Researcher: The target is a bacterial response regulatory domain-containing protein.

Target sequence: MRILLADDQKRTRQSLKALLSTSLPGAEIWEAGDGAEALKLAEEIRPRLVVMDIRMPELDGLAATRQIKSRWPEIKVLALSMYRDRQEEALAAGADLFVSKGESPECLLAALSSLL

Starting minibinder: HKKKKLSKEELEKLDKEYRKIFKKIIKEEGDDEESKVVFKWLLYVMRKAIEGKENIDLRLDILKEIVSDLKKESGNELFDELLDILDILRKNR

Predicted starting complex, target first:
């Protein structure tokens, strides 16, 4: 099972990878540092799930989410953000769920499990 | 002949030390909201590695890899103290 993590903050992306790798030991974790790379990898590896930081530079996470869901609606997108007020934008872009980075790790993991 | 194991008390002491070192890293490198999220996720991972009954070695190896990557990015020597704790756990499980 392939999961794509898209976040431009390397330290945040690495800690999220640690969280997911230890909670989902059978998952292959792929990484993208911006929205353009996320879109390219979504096409190449066809992940089951994308965890998308919606504030990434170049092609922001909202634009990447729209393009991924338009082209491959079967790919699940969990939008992740420091800011809860981005929820409506993420869902309008096609994200299947939204989670604030401020939530507990249990909350994030439960949301992920609901999409797998 | 029995394998040496860390007691529950020893494990909790190492977890507390791990948490203390992360707080110090954040204080030295910045305590912004994003850094607090990083801290929260890595503490959760450590907690789960300590609570685990199976595949403890795999969980500790994953955590060590991630902490090593964080050290390379920041260069902060306090990450070496975290790696030392993880080595103790890995050797004495």
């Amino acid at each position: 099972m392939r999961i794509l993590l898209a976040d431009d903050q390397k330290r945040t992306r690495q800690s999220l990878k640690a969280l997911l790798s230890t909670s989902l030991p059978g998952a292959e974790i792929w990484e993208a540092g911006d929205g353009a790379e996320a879109l390219k990898l979504a096409e190449e590896i066809r992940p089951r799930l994308v965890v998308m930081d919606i504030r990434m530079p170049e092609l922001d996470g909202l634009a990447a989410t729209r393009q991924i869901k338009s082209r491959w609606p079967e790919i699940k997108v969990l939008a992740l953000s420091m800011y809860r007020d981005r929820q409506e934008e993420a869902l309008a872009a096609g994200a299947d769920l939204f989670v604030s980075k401020g939530e507990s790790p249990e909350c994030l993991l439960a949301a992920l499990s609901s999409l797998l | 002949h029995k394998k040496k194991k860390l007691s529950k008390e020893e494990l909790e002491k190492l977890d507390k030390e791990y948490r203390k070192i992360f707080k110090k890293i954040i204080k030295e490198e910045g305590d912004d909201e994003e850094s607090k999220v990083v801290f929260k996720w890595l503490l959760y991972v450590m907690r789960k590695a300590i609570e685990g009954k199976e595949n403890i070695d795999l969980r500790l190896d994953i955590l060590k890899e991630i902490v090593s990557d964080l050290k390379k990015e920041s260069g902060n020597e306090l990450f070496d103290e975290l790696l030392d704790i993880l080595d103790i756990l890995r050797k004495n499980r």

Modeller: Every structure and outcome here comes from computational prediction rather than measurement.

Researcher: The first candidate makes binder replacements K40F and Y44V. Is the predicted effect on affinity positive, negative or null?

Modeller: Negative. K40 hydrogen-bonds to the backbone of target K101, G102 and E103, which phenylalanine's side chain cannot do. The shorter V44 keeps target L19 and P105 but loses E106 and L109. Either loss could matter, and the starting sequence remains the working design.

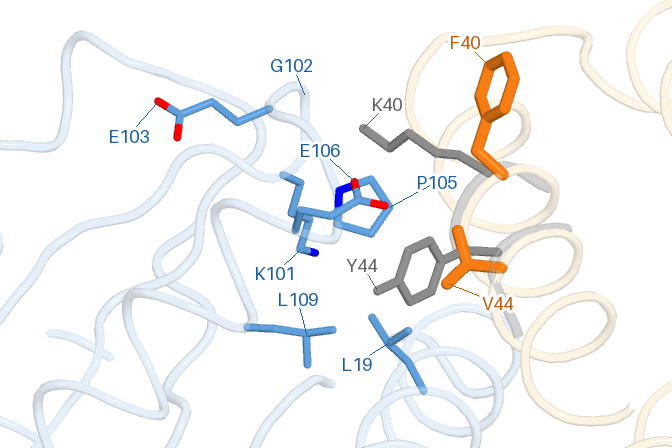
K40F and Y44V near target L19, K101–E103 and P105, with old side chains gray, new ones orange and target residues blue. Only one of the repeated predictions is pictured each time, with dashes for its possible hydrogen bonds; some don't hold up in repeat predictions, and the text doesn't count them.

Researcher: Up, down or flat: how does predicted binding move with E34V, W41F and V45W?

Modeller: Sharply down, with no reliable placement of the binder. In the working design, W41 on helix 2 nestles among target L16, L19, P105 and L108. Shrinking it, enlarging position 45 or removing E34's polar bonds could each contribute.

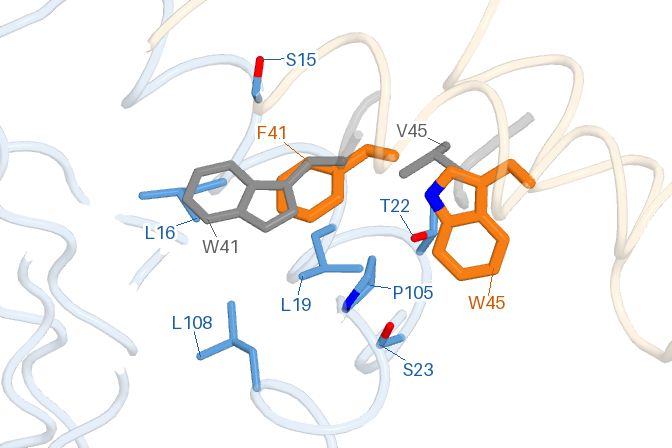
W41F and V45W near target L16, L19, T22 and L108.

Researcher: How is a candidate with V45E and L70Y expected to bind, compared with the working design?

Modeller: About as well, so neither is kept. E45 retains valine's contacts with target A18, L19 and T22 and adds a hydrogen bond to T22. Y70 stays against target R11 and bonds to its backbone. Extra hydrogen bonds may only repay the cost of taking polar groups out of water.

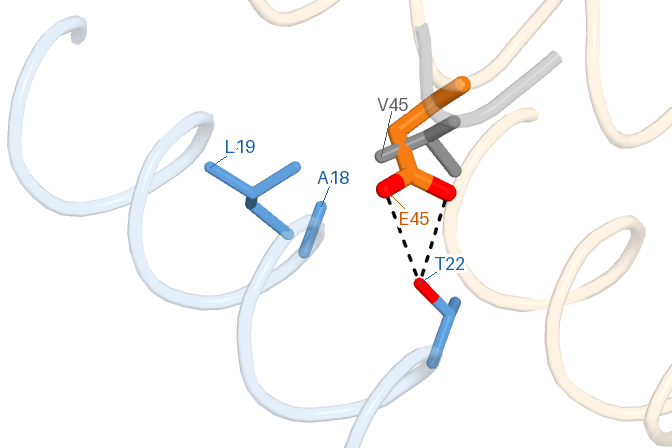
V45E beside target A18, L19 and T22.

Researcher: Your verdict on E34F with I66T: tighter, looser or the same predicted binding?

Modeller: Much the same, and neither carries forward. F34 gives up glutamate's hydrogen bond to target T12 and salt bridge to K101, while T66 still meets target Q14 and A18. Binder E73 gains bonds to target K10 and Q14, perhaps compensating.

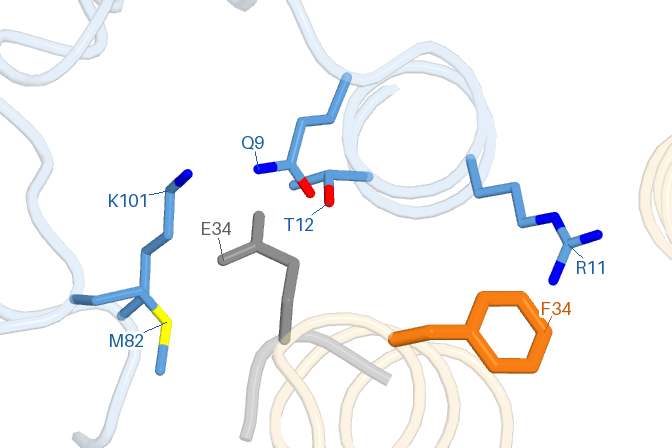
E34F near target T12, M82 and K101.

Researcher: Would R59Q, I66A and E73D be expected to help or hurt?

Modeller: Help, and this becomes the working design. All three lie on helix 3. Q59 settles against target S21 and T22, where arginine only grazed T22. A66 keeps target Q14 but leaves A18, and D73 loses the salt bridge to target R11. Shorter side chains may let the helix seat better, though none can be credited alone.

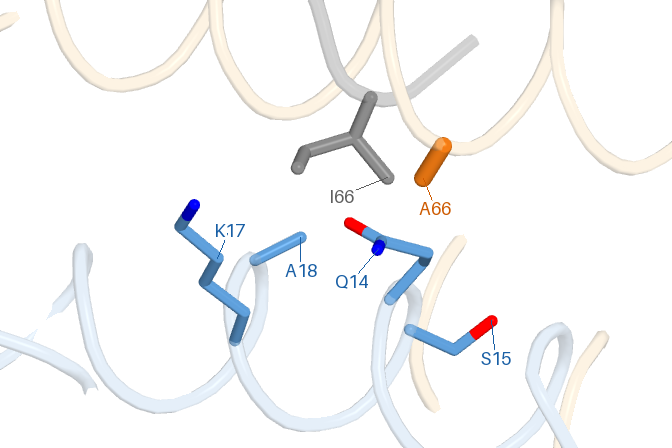
I66A beside target Q14 and A18.

Researcher: Is the modelled effect of E33Q, L42Q and A66W positive, negative or null?

Modeller: Strongly negative. Position 33 just brushes target M82 either way. Q42 adds hydrogen bonds to target S15, and W66 meets target R11 instead of Q14. A bulky ring at 66, or a polar group replacing leucine, may disturb the fit despite the new bonds.

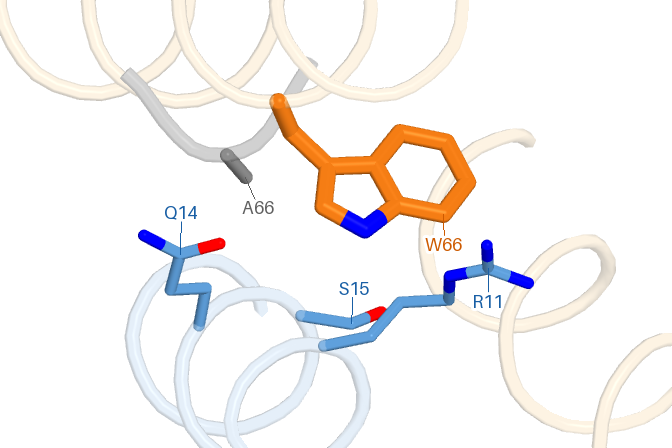
A66W near target R11, Q14 and S15.

Researcher: Does predicted binding go up, down or stay flat with V38I and V45A?

Modeller: Up, and both join the working design. I38 extends valine's contact with target S15 to R11 and T12, while A45 retreats to target A18 alone. Binder W41 also reaches target L80, and binder L63 reaches target A18. Adding bulk at one spot and trimming another plausibly improves helix 2's fit.

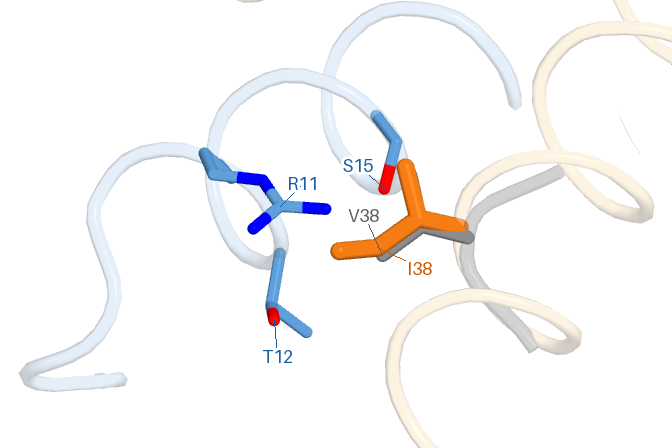
V38I against target R11, T12 and S15.

Researcher: How does the modelled binding compare after E34Y, V37M and E65R?

Modeller: It is far weaker, and the binder's position becomes uncertain. The replacements remove E34's bonds to target T12 and K101, lengthen the side chain lying against target M82, and reverse a charge near target Q14. Without a trustworthy structure, the cause stays open.

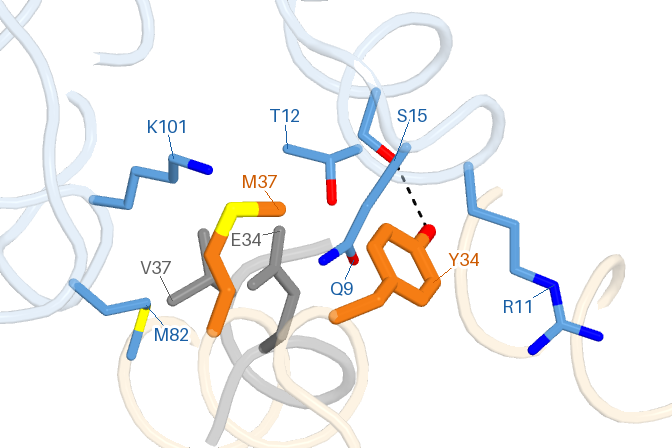
E34Y and V37M near target T12, M82 and K101.

Researcher: Tighter, looser or the same in the prediction for E34N, L42P and Q59A?

Modeller: Much looser. N34 bonds to target Q9 instead of T12 and K101, and A59 loses target S21. P42 still touches target S15, but proline lacks the backbone hydrogen a helix needs and may distort helix 2.

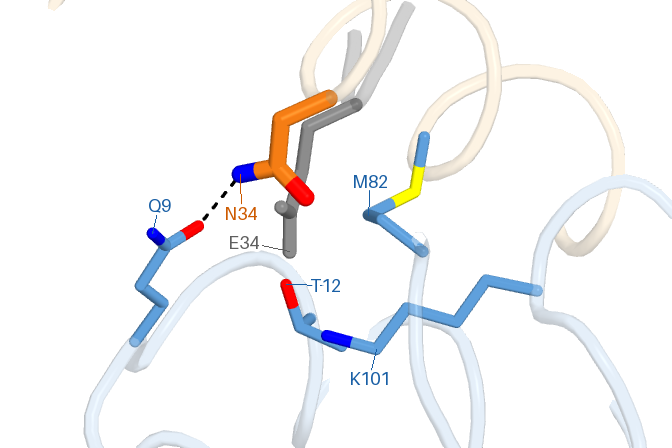
E34N near target Q9, T12 and K101.

Researcher: Should K48R and A49G help or hurt the predicted interaction?

Modeller: Hurt, considerably. Position 48 still rests against target T22, and position 49 still only skims it, so the contacts don't explain the drop. Glycine's flexibility could destabilize helix 2, but that is conjecture.

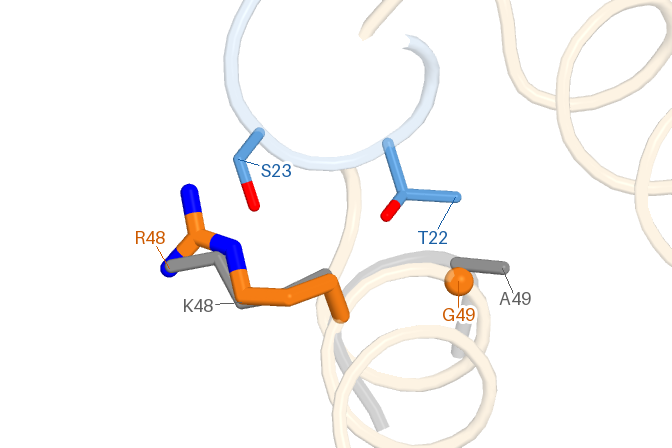
K48R and A49G near target T22 and S23.

Researcher: Positive, negative or null for predicted affinity with E34K, Y44E and E65L?

Modeller: Very negative, and the binder docks differently. K34 now meets target Y83, L65 meets target Q9, and E44 has no consistent partner. In the earlier arrangement, K34 would face target K101 and E44 would neighbour target E106 and a hydrophobic patch, so both plausibly fit poorly.

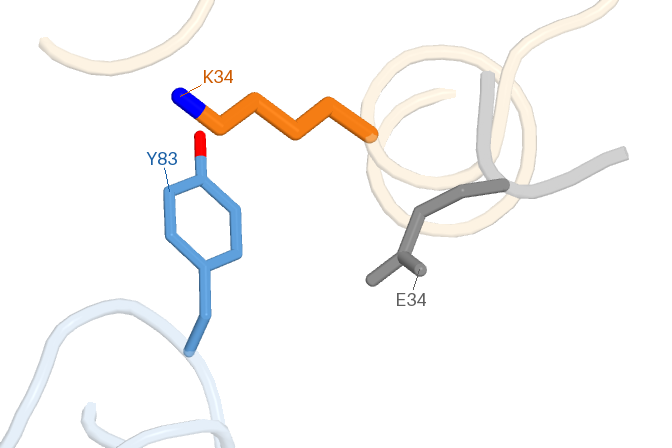
E34K near target Y83, with the old binder overlaid on the new pose.

Researcher: Up, down or flat for predicted binding with binder replacements Y18A, G52S and D69N?

Modeller: Up, and all three enter the working design. Binder positions 18, on helix 1, and 52, in a loop, make no lasting target contact before or after. N69 keeps a hydrogen bond to target Q14 but loses the salt bridge to K10. The contacts don't account for the gain, which might arise within the binder's own fold.

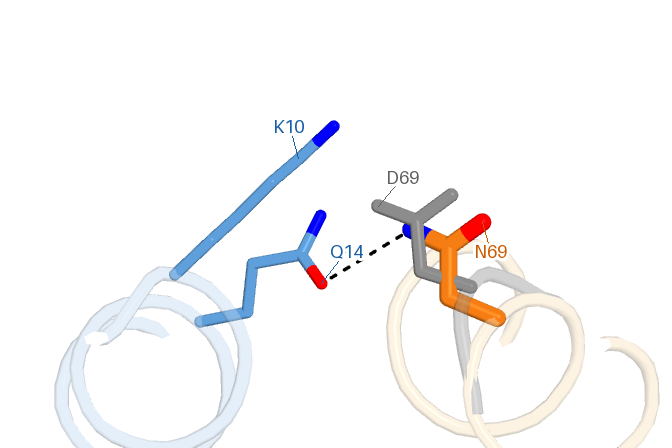
D69N near target K10 and Q14.

Researcher: How is a candidate with Y44L and E51F predicted to bind by comparison?

Modeller: About equally, so the working design stands. L44 keeps target L19, P105 and E106 but loses L109, and position 51 stays off the interface. Binder K40 loses its bonds to the target backbone, while binder A45 and K48 gain contacts. Leucine seems large enough to cover much of tyrosine's patch.

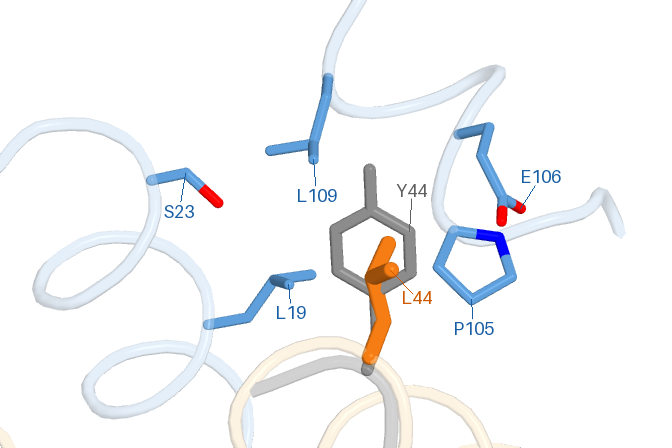
Y44L near target L19, P105, E106 and L109.

Researcher: And the predicted verdict on V37Y, Y44V and D73Y?

Modeller: Looser. Y37 adds target G102, but V44 again loses target E106 and L109. Y73 merely leans on target R11, where D73 forms a salt bridge in the current working design. Binder E34 also loses its bridge to target K101. Valine may be too short at 44, though it never appears alone.

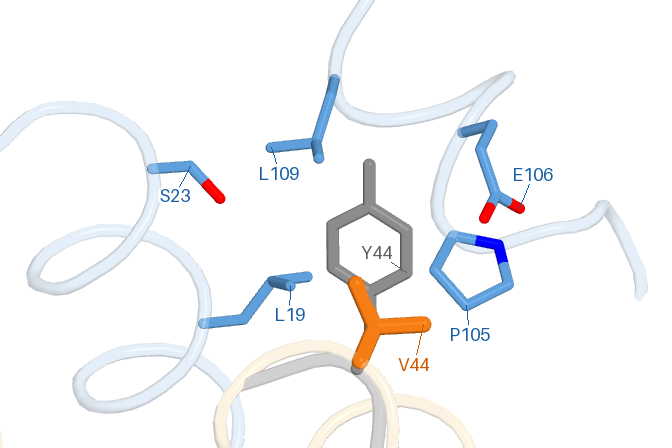
Y44V near target L19, P105, E106 and L109.

Researcher: Would E34Q and A45H help or hurt predicted binding?

Modeller: Hurt badly, leaving no dependable bound arrangement. Glutamine cannot form E34's salt bridge to target K101, and histidine puts a ring where alanine fits against target A18 and T22. Crowding is plausible, since an earlier candidate tolerates losing E34.

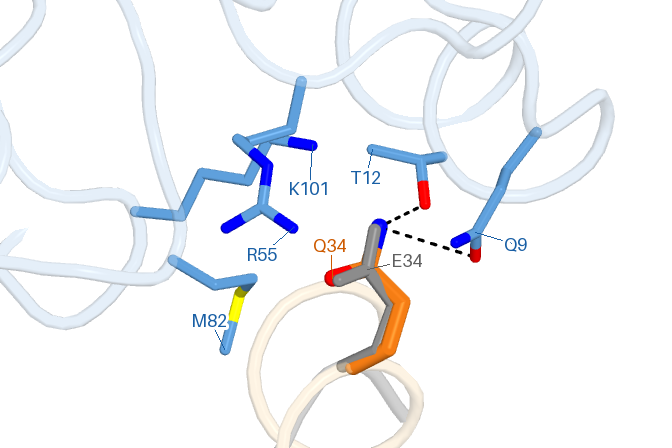
E34Q near target T12, M82 and K101.

Researcher: What sign does the predicted effect take for E34Q, W41I and Q59Y?

Modeller: Negative, by a wide margin. Q34 keeps the hydrogen bond to target T12 without the K101 bridge, and Y59 retains target S21 and T22. I41 holds target S15, L16 and L19 but loses T12, L80, K101, P105 and L108. An underfilled pocket is a likely contributor.

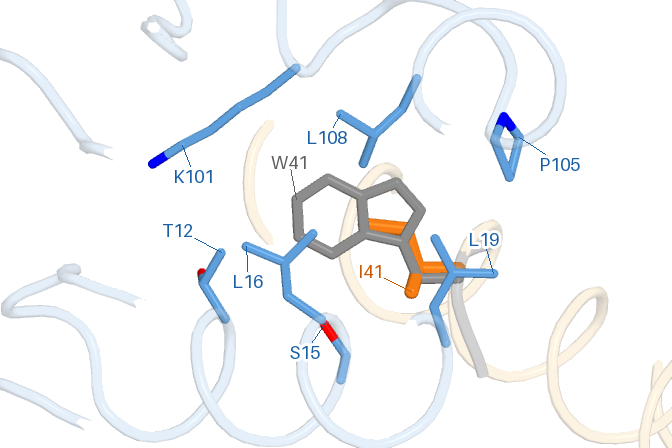
W41I among target L16, L19, P105 and L108.

Researcher: Which design comes out best overall?

Modeller: The one carrying Y18A, V38I, V45A, G52S, R59Q, I66A, D69N and E73D. It is predicted to bind far better than the start, with a confidently modelled interface.

Final sequence: HKKKKLSKEELEKLDKEARKIFKKIIKEEGDDEESKVIFKWLLYAMRKAIESKENIDLQLDILKEAVSNLKKDSGNELFDELLDILDILRKNR

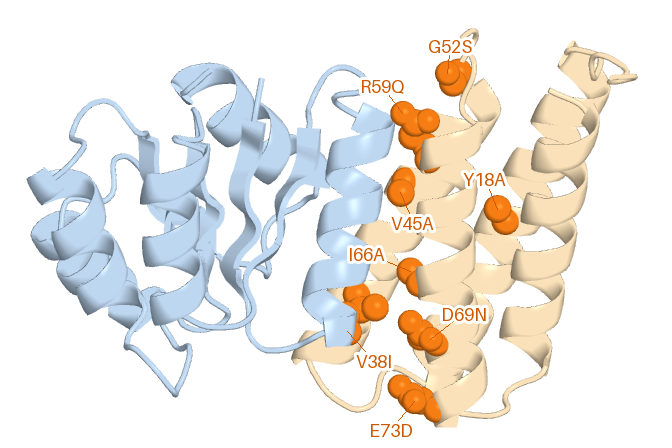
The final complex, with the target pale blue, the binder pale orange and side chains differing from the start as orange spheres.

Researcher: What does this target want from a binder?

Modeller: The predictions favor a hydrophobic centre on helix 2: tryptophan at 41 filling the pocket around target L16, L19, L80 and L108, tyrosine or leucine at 44 covering target L19 and P105, and isoleucine at 38 against target R11, T12 and S15. Small alanines suit 45 and 66, beside target A18 and Q14 respectively.

Around that centre, they favor polar partners: K40 for the target's G102–E103 backbone, Q59 for target S21 and T22, N69 for target Q14, and D73 for target R11. E34, pairing with target T12 and K101, is worth keeping, although one candidate manages without it.

They argue against shrinking 41, valine or glutamate at 44, rings at 45 or 66, and proline or glycine within helix 2. Because the replacements come in groups, each preference remains an inference.